Researcher: Which surface does the nanobody cover on this target, a GNAT family acetyltransferase from Eubacteriales?

The target sequence is MTITYRKLKTEDLDIFIRMRIDQLREEGAEEDIDLVPALRDYYERHLTNDTFVSWLAMDGEKMIGTSGMSIVEKPPYFGCPNGKIGLLSSMYTEPSYRRMGIAKTLLGKVVDEAKKRGCGTVQITASDMGVMLYTDFGFVKNNNFMQYKL

The starting nanobody is QVQLVETGGGLVQPGGSLRLSCTASGFTSNDDDMYWVRQAPGKGLEWLSEISGSGGSTSYADSVKGRFTISRDNAKNTLYLQMNSLQPDDTAVYFCAKSVENEGDVYTVTFYWGQGTQVTVSS

Computed backbone of the complex, before any changes:
């Protein structure tokens, strides 16, 4: 079995959006709206202006894993002097393909992409399932995240 | 030619232990990630455990965590699986696998497999 790794292209978006929604369902999201139009609009715009990238793991023509990254600008600070942040999203592997090192490979690819793009840091809000992967890779957990829902 | 050969399977009573070995030969690198995978009768593949090339990082499926231990000896090109507290539903063919990174115009990872060794847990 050979797994091929390549970047997401616009023609991949139907499958990519399905996998994003599958991930959100697995994380316990409430599905009281249809996210598909909003996701498509986001990915189309940000693929066009090169502020979103994803690596894909492929088994033949089957998309089996993803590792998305949004390039986000924040005010510069000492931990990130250029203010350029790689914000990870859509880190997902099809359940039957887990424990094959695919997620680890995808994470390596997207972190290397962040380096090539000059990001000062790479960030993710990790799921409980993902914490071990990111910690083993070298991510440092920050417990100060706070959210006020509007 | 590249080859993976599993040994150490057999018949064991419930609660018993076995140690599986997998010897790799013909590969140009001995620091690739390696895996144990099993296939129970009439079932699909279940990926059980992974060990990094250095041996410093391991992971386990929930079904075997705490009972099975993966290890490797890179000087001998050998992968091990220590299986304790075996139960009848551990009955399967056990395969070792090795992932090989191929860099080129397209980045790929190829998985190589052994022939498998039968483990039967029965009274």
């Amino acid at each position: 079995m050979t797994i091929t790794y390549r970047k997401l292209k616009t023609e991949d978006l139907d499958i990519f959006i399905r996998m994003r929604i599958d991930q959100l369902r697995e994380e316990g999201a409430e599905e009281d709206i249809d996210l598909v139009p909003a996701l498509r609009d986001y990915y189309e715009r940000h693929l066009t202006n090169d502020t979103f990238v994803s690596w894909l793991a492929m088994d033949g023509e089957k998309m089996i894993g993803t590792s998305g990254m949004s390039i986000v600008e924040k005010p510069p600070y000492f931990g990130c002097p250029n203010g350029k942040i790689g914000l990870l999203s859509s880190m997902y592997t099809e359940p039957s393909y887990r424990r094959m090192g695919i997620a680890k490979t995808l994470l390596g690819k997207v972190v290397d992409e962040a380096k090539k793009r000059g990001c000062g840091t790479v960030q993710i809000t990790a799921s409980d399932m993902g914490v071990m992967l990111y910690t083993d890779f070298g991510f440092v957990k920050n417990n100060n995240f706070m959210q006020y829902k509007l | 030619q590249v080859q993976l050969v599993e040994t150490g399977g057999g018949l064991v009573q419930p609660g018993g232990s076995l140690r599986l070995s997998c010897t790799a030969s013909g590969f140009t690198s001995n620091d690739d990630d390696m895996y144990w995978v099993r296939q129970a009768p009439g079932k699909g593949l279940e990926w059980l455990s992974e060990i990094s090339g250095s041996g410093g990082s391991t992971s386990y499926a929930d079904s075997v965590k705490g009972r099975f231990t993966i290890s490797r000896d890179n000087a001998k090109n050998t992968l091990y699986l220590q299986m304790n507290s075996l139960q009848p539903d551990d009955t399967a063919v056990y395969f070792c696998a090795k992932s090989v990174e191929n860099e080129g115009d397209v980045y790929t990872v190829t998985f190589y497999w052994g022939q498998g060794t039968q483990v039967t847990v029965s009274s």

Modeller: It covers the target's N-terminal strand, a nearby loop and the helix that follows the loop. The binder's CDR3 pairs with the strand through backbone hydrogen bonds to target Met1, Ile3 and Tyr5, while CDR1 and framework residues meet target Arg99 and Met100 in the loop. Numbering is sequential along each chain, with no antibody scheme. All structures and changes in binding here are computed predictions, unconfirmed by measurement. Each variant is compared with the template, meaning the best design so far.

Researcher: What does F111Y do? In CDR3, Phe111 pairs with the backbone of target Met1 and rests against Ile3 and Met100.

Modeller: It is predicted to stabilize the complex, and this variant becomes the template. Tyr111 keeps those contacts and adds a hydrogen bond to the backbone of target Met100. Elsewhere, binder Val106 reaches target Thr4, while binder Tyr107 leaves target Thr105. The gain probably comes from the hydroxyl, which finds a polar partner without sacrificing the ring's packing.

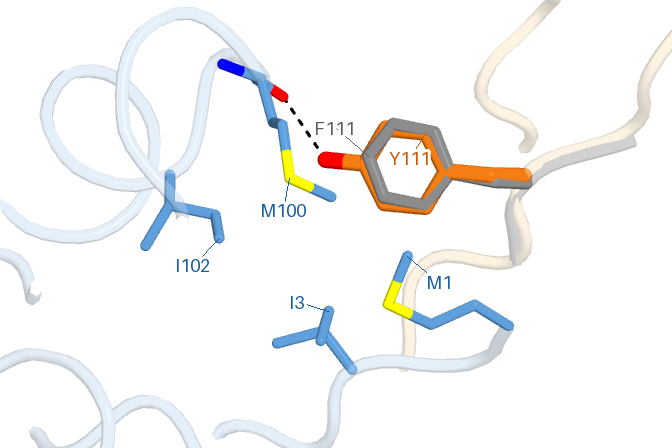
F111Y, with the old side chain in gray, the new one in orange, and target Met1, Ile3, Met100 and Ile102 in blue. In every panel, a dashed line is a polar contact in that particular model; the discussion ignores those that don't recur across predictions.

Researcher: Also in CDR3, Val109 pairs with the backbone of target Ile3 and packs against Tyr5. What about V109Y?

Modeller: It is far inferior by the score, and the binder can no longer be placed reliably. Valine is compact and favors strand geometry, so a tyrosine ring may crowd the paired strands.

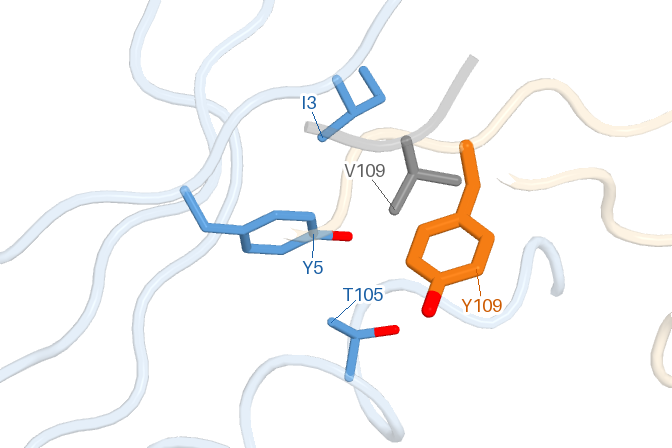
V109Y beside target Ile3, Tyr5 and Thr105.

Researcher: And V109W, replacing the same valine next to target Ile3 and Tyr5?

Modeller: That is predicted to destabilize the complex greatly. No trustworthy pose emerges, so I can only infer that the indole is too bulky for the space.

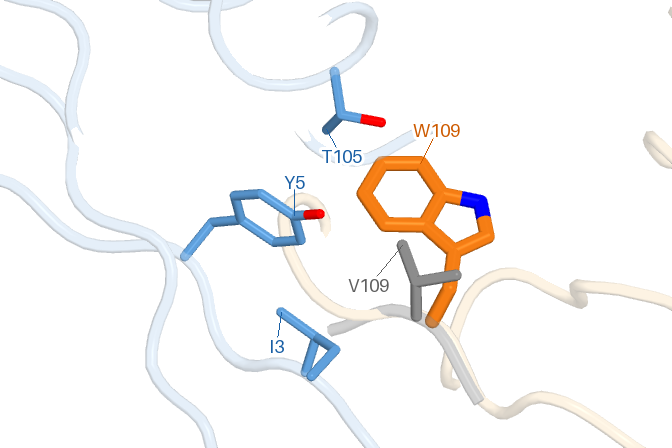
V109W laid onto the template's pose, with target Ile3, Tyr5 and Thr105.

Researcher: In CDR2, Ser52 only grazes target Lys104. How does S52E fare?

Modeller: It is about level by the score, so the template keeps serine. Glu52 does form a salt bridge with that lysine, but the cost of drawing charged groups out of water may cancel the attraction.

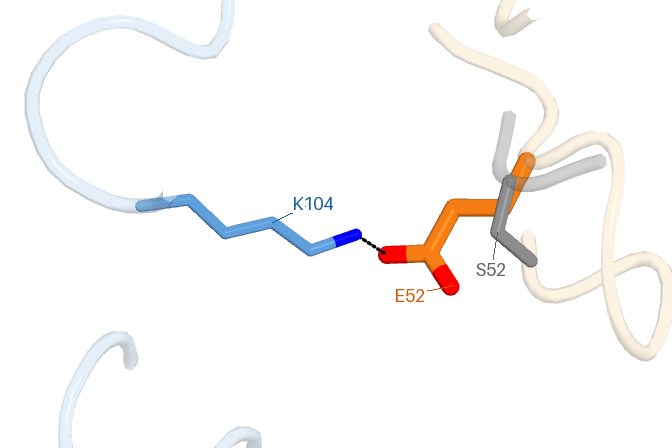
S52E near target Lys104.

Researcher: Thr110 in CDR3 hydrogen-bonds to target Thr2. What happens with T110W?

Modeller: A large destabilization is predicted, and the binding geometry becomes uncertain. Tryptophan removes the hydroxyl and puts a large ring in place of a small, strand-favoring side chain. Either change could be responsible.

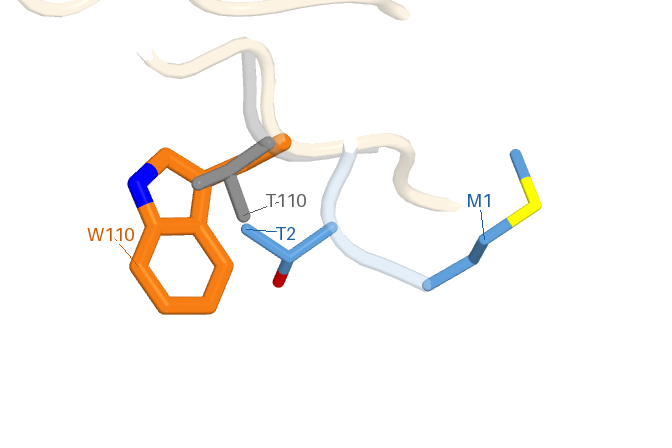
T110W with target Met1 and Thr2.

Researcher: Asp33 in CDR1 makes a salt bridge with target Lys104. What does D33L give?

Modeller: A variant far inferior by the score. Leu33 has no lasting contact with the target. Binder Tyr107 regains target Thr105, and binder Val106 loses target Thr4. The cause could be the missing charge or a hydrophobic side chain that suits this polar spot poorly, and this variant alone cannot separate them.

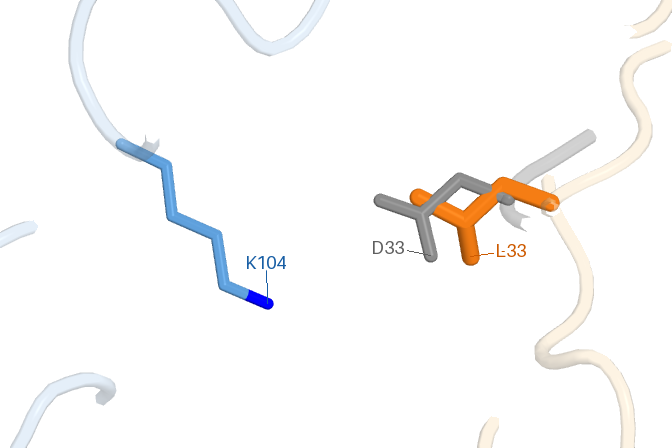
D33L near target Lys104.

Researcher: How does D33S compare, replacing that same partner of target Lys104?

Modeller: Predicted stability is essentially unchanged from the template, which keeps Asp33. Ser33 also lacks a steady target contact, and binder Val106 again loses target Thr4. The salt bridge therefore looks dispensable, which suggests that leucine's penalty comes from its own bulk or hydrophobicity.

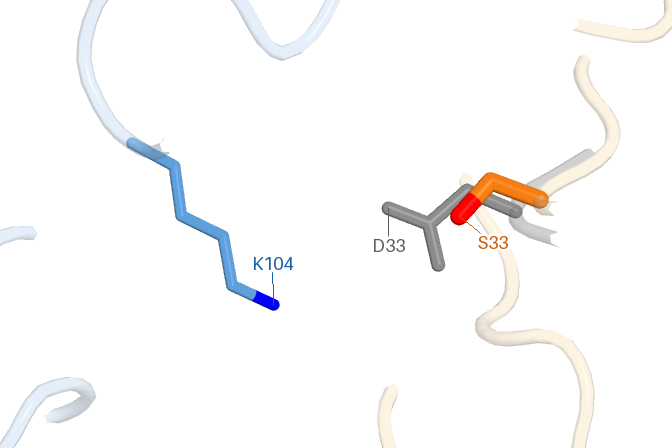
D33S near target Lys104.

Researcher: Binder Tyr111 packs against target Ile3 and Met100 and bonds to the backbones of Met1 and Met100. What about Y111D?

Modeller: It is predicted to destabilize the complex severely, leaving no dependable pose. Aspartate probably cannot replace the ring's packing, and it brings a charge among nonpolar side chains.

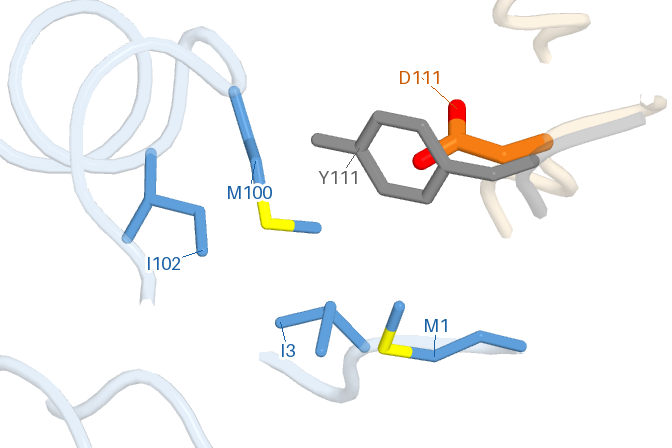
Y111D laid onto the template's pose, with target Met1, Ile3, Met100 and Ile102.

Researcher: Glu50 in CDR2 lightly brushes target Arg99, Gly101 and Lys104. What is the effect of E50D?

Modeller: It roughly ties with the template by the score and is not carried forward. Asp50 retains only a faint contact with target Arg99, and binder Tyr107 picks up target Thr105. The acid seems too marginal to the interface for its length to matter much.

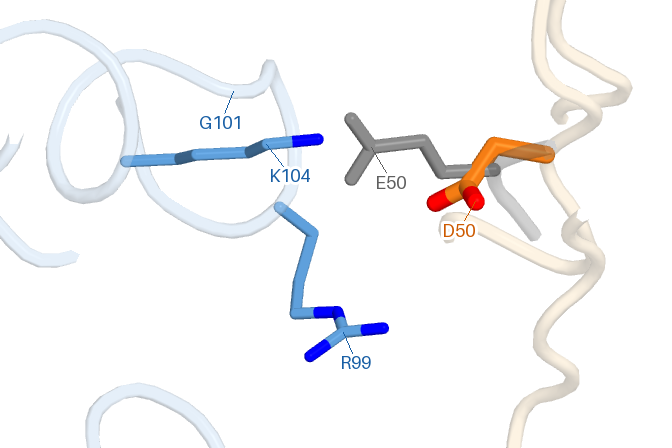
E50D with target Arg99, Gly101 and Lys104.

Researcher: Tyr35 in CDR1 lies against target Met100 and hydrogen-bonds to its backbone. What does Y35F do?

Modeller: By the score it is far inferior. Phe35 holds no steady target contact, although only the hydroxyl is gone. That hydrogen bond likely fixes the ring against the loop, so the packing is lost along with it.

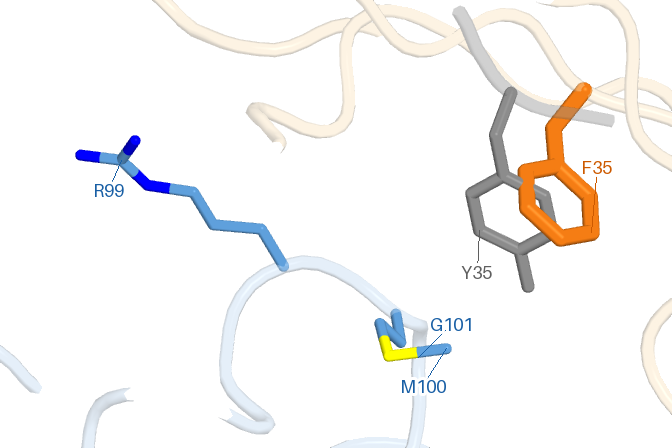
Y35F beside target Arg99, Met100 and Gly101.

Researcher: What about V109L, at the binder valine that meets target Ile3 and Tyr5?

Modeller: This substitution is predicted to destabilize the complex strongly, with no reliable placement of the binder. Leucine is only a carbon larger than valine, but it branches farther from the backbone. Taken with tyrosine and tryptophan, it suggests that hydrophobicity is not enough here, and that small size or beta-branching matters.

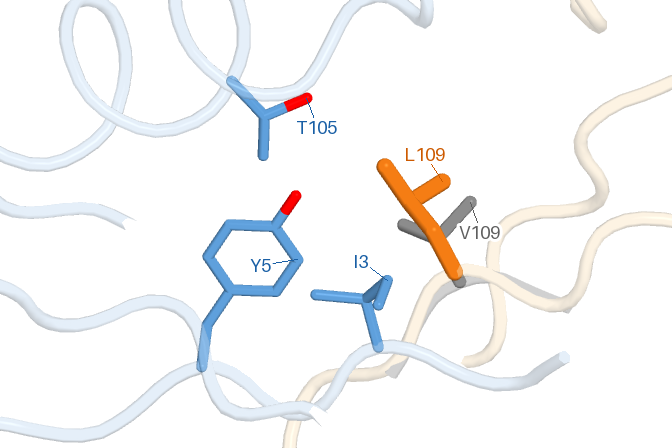
V109L beside target Ile3, Tyr5 and Thr105.

Researcher: And Y111E, at the binder tyrosine contacting target Met1, Ile3 and Met100?

Modeller: It is far inferior by the score, and its pose is unresolved. Glutamate reaches farther than aspartate but presumably shares its problem, offering a charge where the target accommodates an aromatic ring.

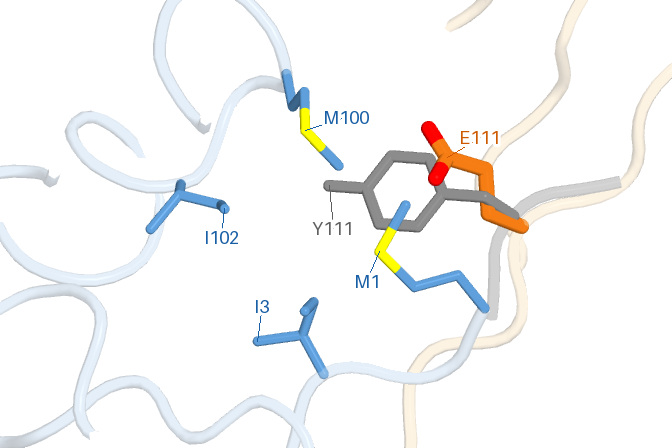
Y111E laid onto the template's pose, with target Met1, Ile3, Met100 and Ile102.

Researcher: What does S52W do at the CDR2 serine that just skims target Lys104?

Modeller: It is predicted to stabilize the complex, so the template now carries F111Y+S52W. Trp52 packs against target Lys104, Leu133, Asp136 and Phe137, and binder Ser57 also comes to rest on Asp136. The broad indole probably helps by burying a partly hydrophobic patch on these helices, whereas glutamate engages only the lysine.

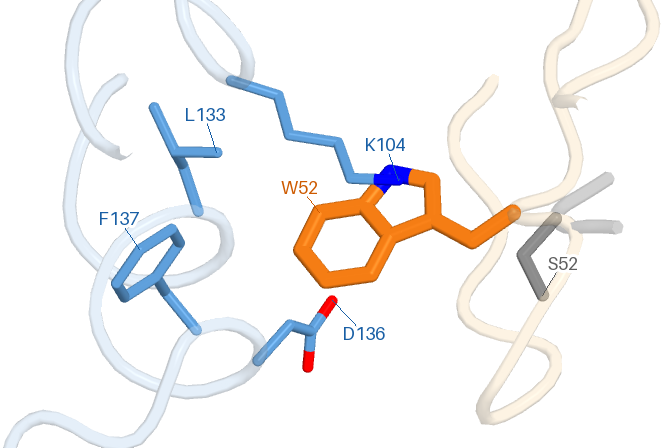
S52W with target Lys104, Leu133, Asp136 and Phe137.

Researcher: With binder Trp52 lying across that helical patch, how does W52Y fare?

Modeller: It is far inferior to the new template by the score. Tyr52 touches only target Lys104, and binder Ser57 loses target Asp136, though binder Tyr111 adds packing against target Met1. The smaller ring apparently cannot span the patch, so being aromatic is not sufficient.

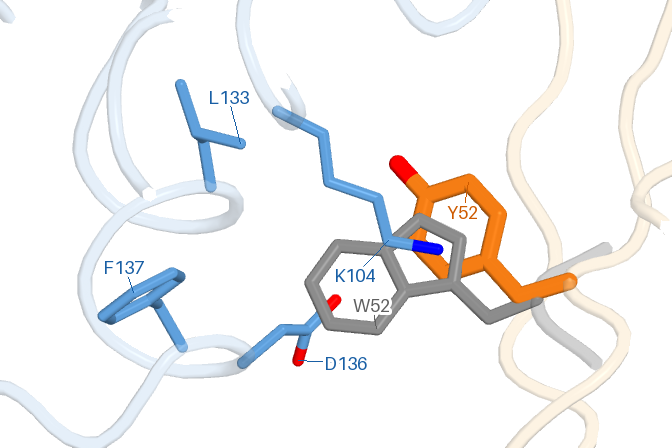
W52Y with target Lys104, Leu133, Asp136 and Phe137.

Researcher: In this template, binder Tyr35 packs against target Arg99 and Met100 and still bonds to the Met100 backbone. What about Y35N?

Modeller: The prediction is a large destabilization, with no pose firm enough to interpret. Asparagine can form hydrogen bonds, but it is probably too short to stand in for tyrosine and has no ring to lay against the loop.

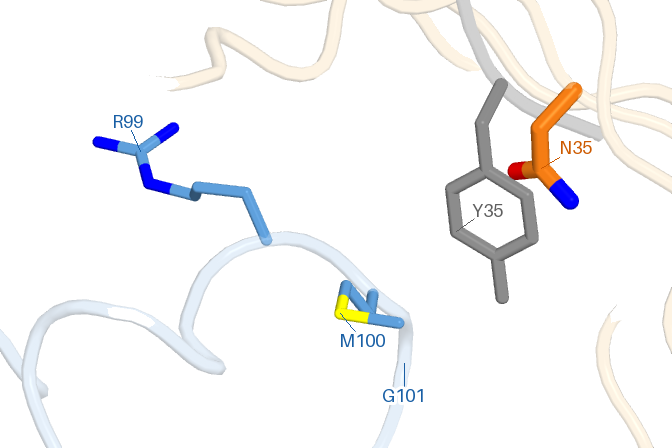
Y35N beside target Arg99, Met100 and Gly101.

Researcher: Tyr107 in CDR3 pairs with the backbone of target Tyr5 and packs against Tyr5 and Lys109. What happens with Y107T?

Modeller: Predicted stability stays about the same, and the template keeps tyrosine. Thr107 preserves those contacts and adds a hydrogen bond to target Lys109, which also gains a salt bridge with binder Glu103. The backbone pairing may be what counts here, or the new polar contacts may offset the lost ring.

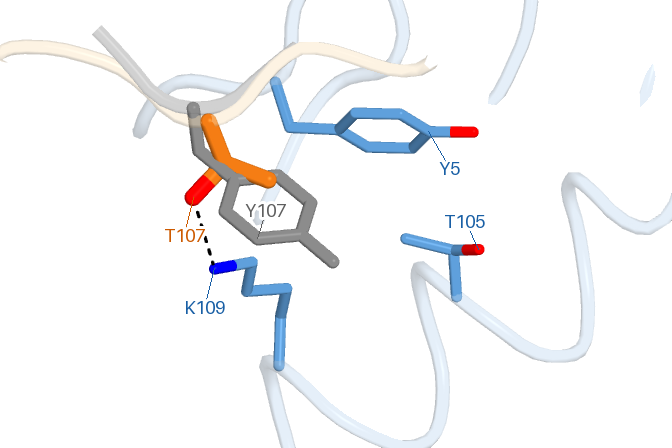
Y107T with target Tyr5, Thr105 and Lys109.

Researcher: Ser57 in CDR2 rests on target Asp136. What does S57R give?

Modeller: It is inferior by the score. Arg57 keeps the contact and forms a salt bridge with that aspartate, while binder Tyr107 and Tyr111 gain packing against target Thr105 and Met1, respectively. However, binder Trp52 loses target Phe137. Disturbing the tryptophan's fit may cost more than the charge pair returns.

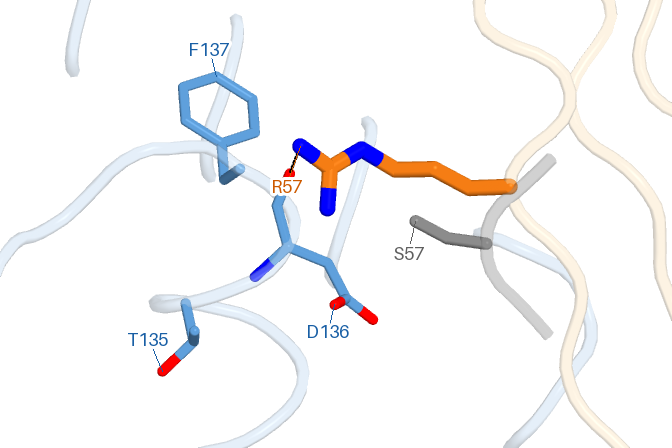
S57R near target Thr135, Asp136 and Phe137.

Researcher: And Y35H, where binder Tyr35 lies against target Arg99 and bonds to the Met100 backbone?

Modeller: It is predicted to destabilize the complex. His35 still packs against target Met100, but its hydrogen bond goes to the Arg99 backbone instead. Binder Tyr107 and Tyr111 again pick up target Thr105 and Met1. A polar ring seems to do part of tyrosine's job, which would explain a smaller penalty than with phenylalanine or asparagine.

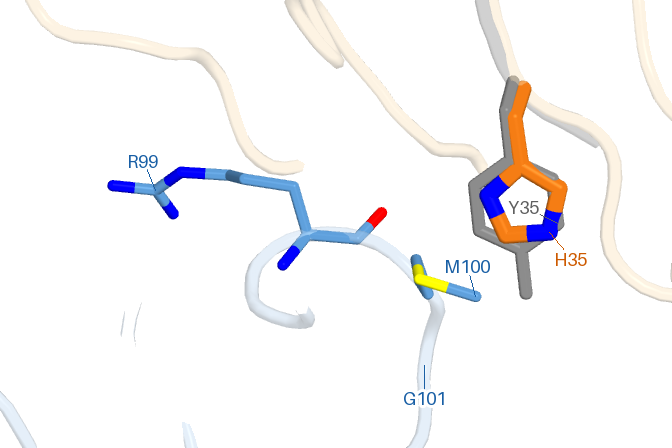
Y35H beside target Arg99, Met100 and Gly101.

Researcher: Which design is best overall?

Modeller: The one carrying F111Y+S52W. It is far superior to the starting nanobody by the score, although confidence in its predicted interface is only moderate.

Its sequence is QVQLVETGGGLVQPGGSLRLSCTASGFTSNDDDMYWVRQAPGKGLEWLSEIWGSGGSTSYADSVKGRFTISRDNAKNTLYLQMNSLQPDDTAVYFCAKSVENEGDVYTVTYYWGQGTQVTVSS

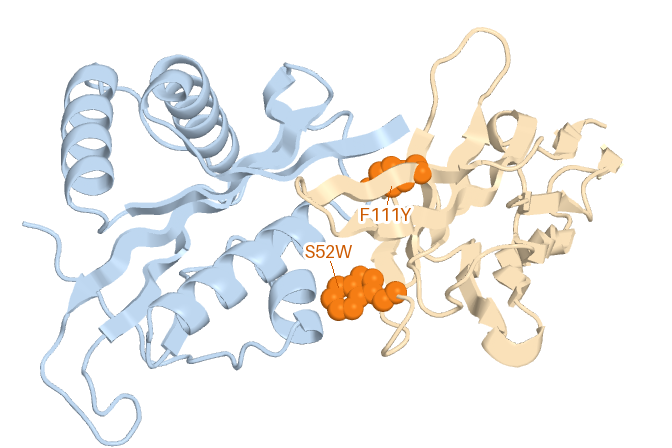
The whole final complex, with the target in pale blue, the binder in pale orange, and the F111Y+S52W side chains as orange spheres.

Researcher: What does this target want from a binder?

Modeller: The predictions favor a CDR3 that pairs with the target's N-terminal strand, with compact, beta-branched residues at binder positions 109 and 110. Position 107 accepts either tyrosine or threonine. At the target's loop, they favor binder Tyr35 and Tyr111, each combining ring packing with a hydrogen bond to the Met100 backbone. Framework Trp47, Tyr60 and Ala61 also contact that loop, but no variant tests them. Over the helical patch around target Leu133 and Phe137, they favor the breadth of binder Trp52.

On the binder, the predictions argue against larger side chains at 109, tryptophan at 110, acids at 111, leucine at 33, tyrosine at 52, arginine at 57 and every tested replacement of Tyr35. No variant that adds a salt bridge comes out ahead, so close packing and hydrogen bonds to the target's backbone appear to matter more here than charge pairing.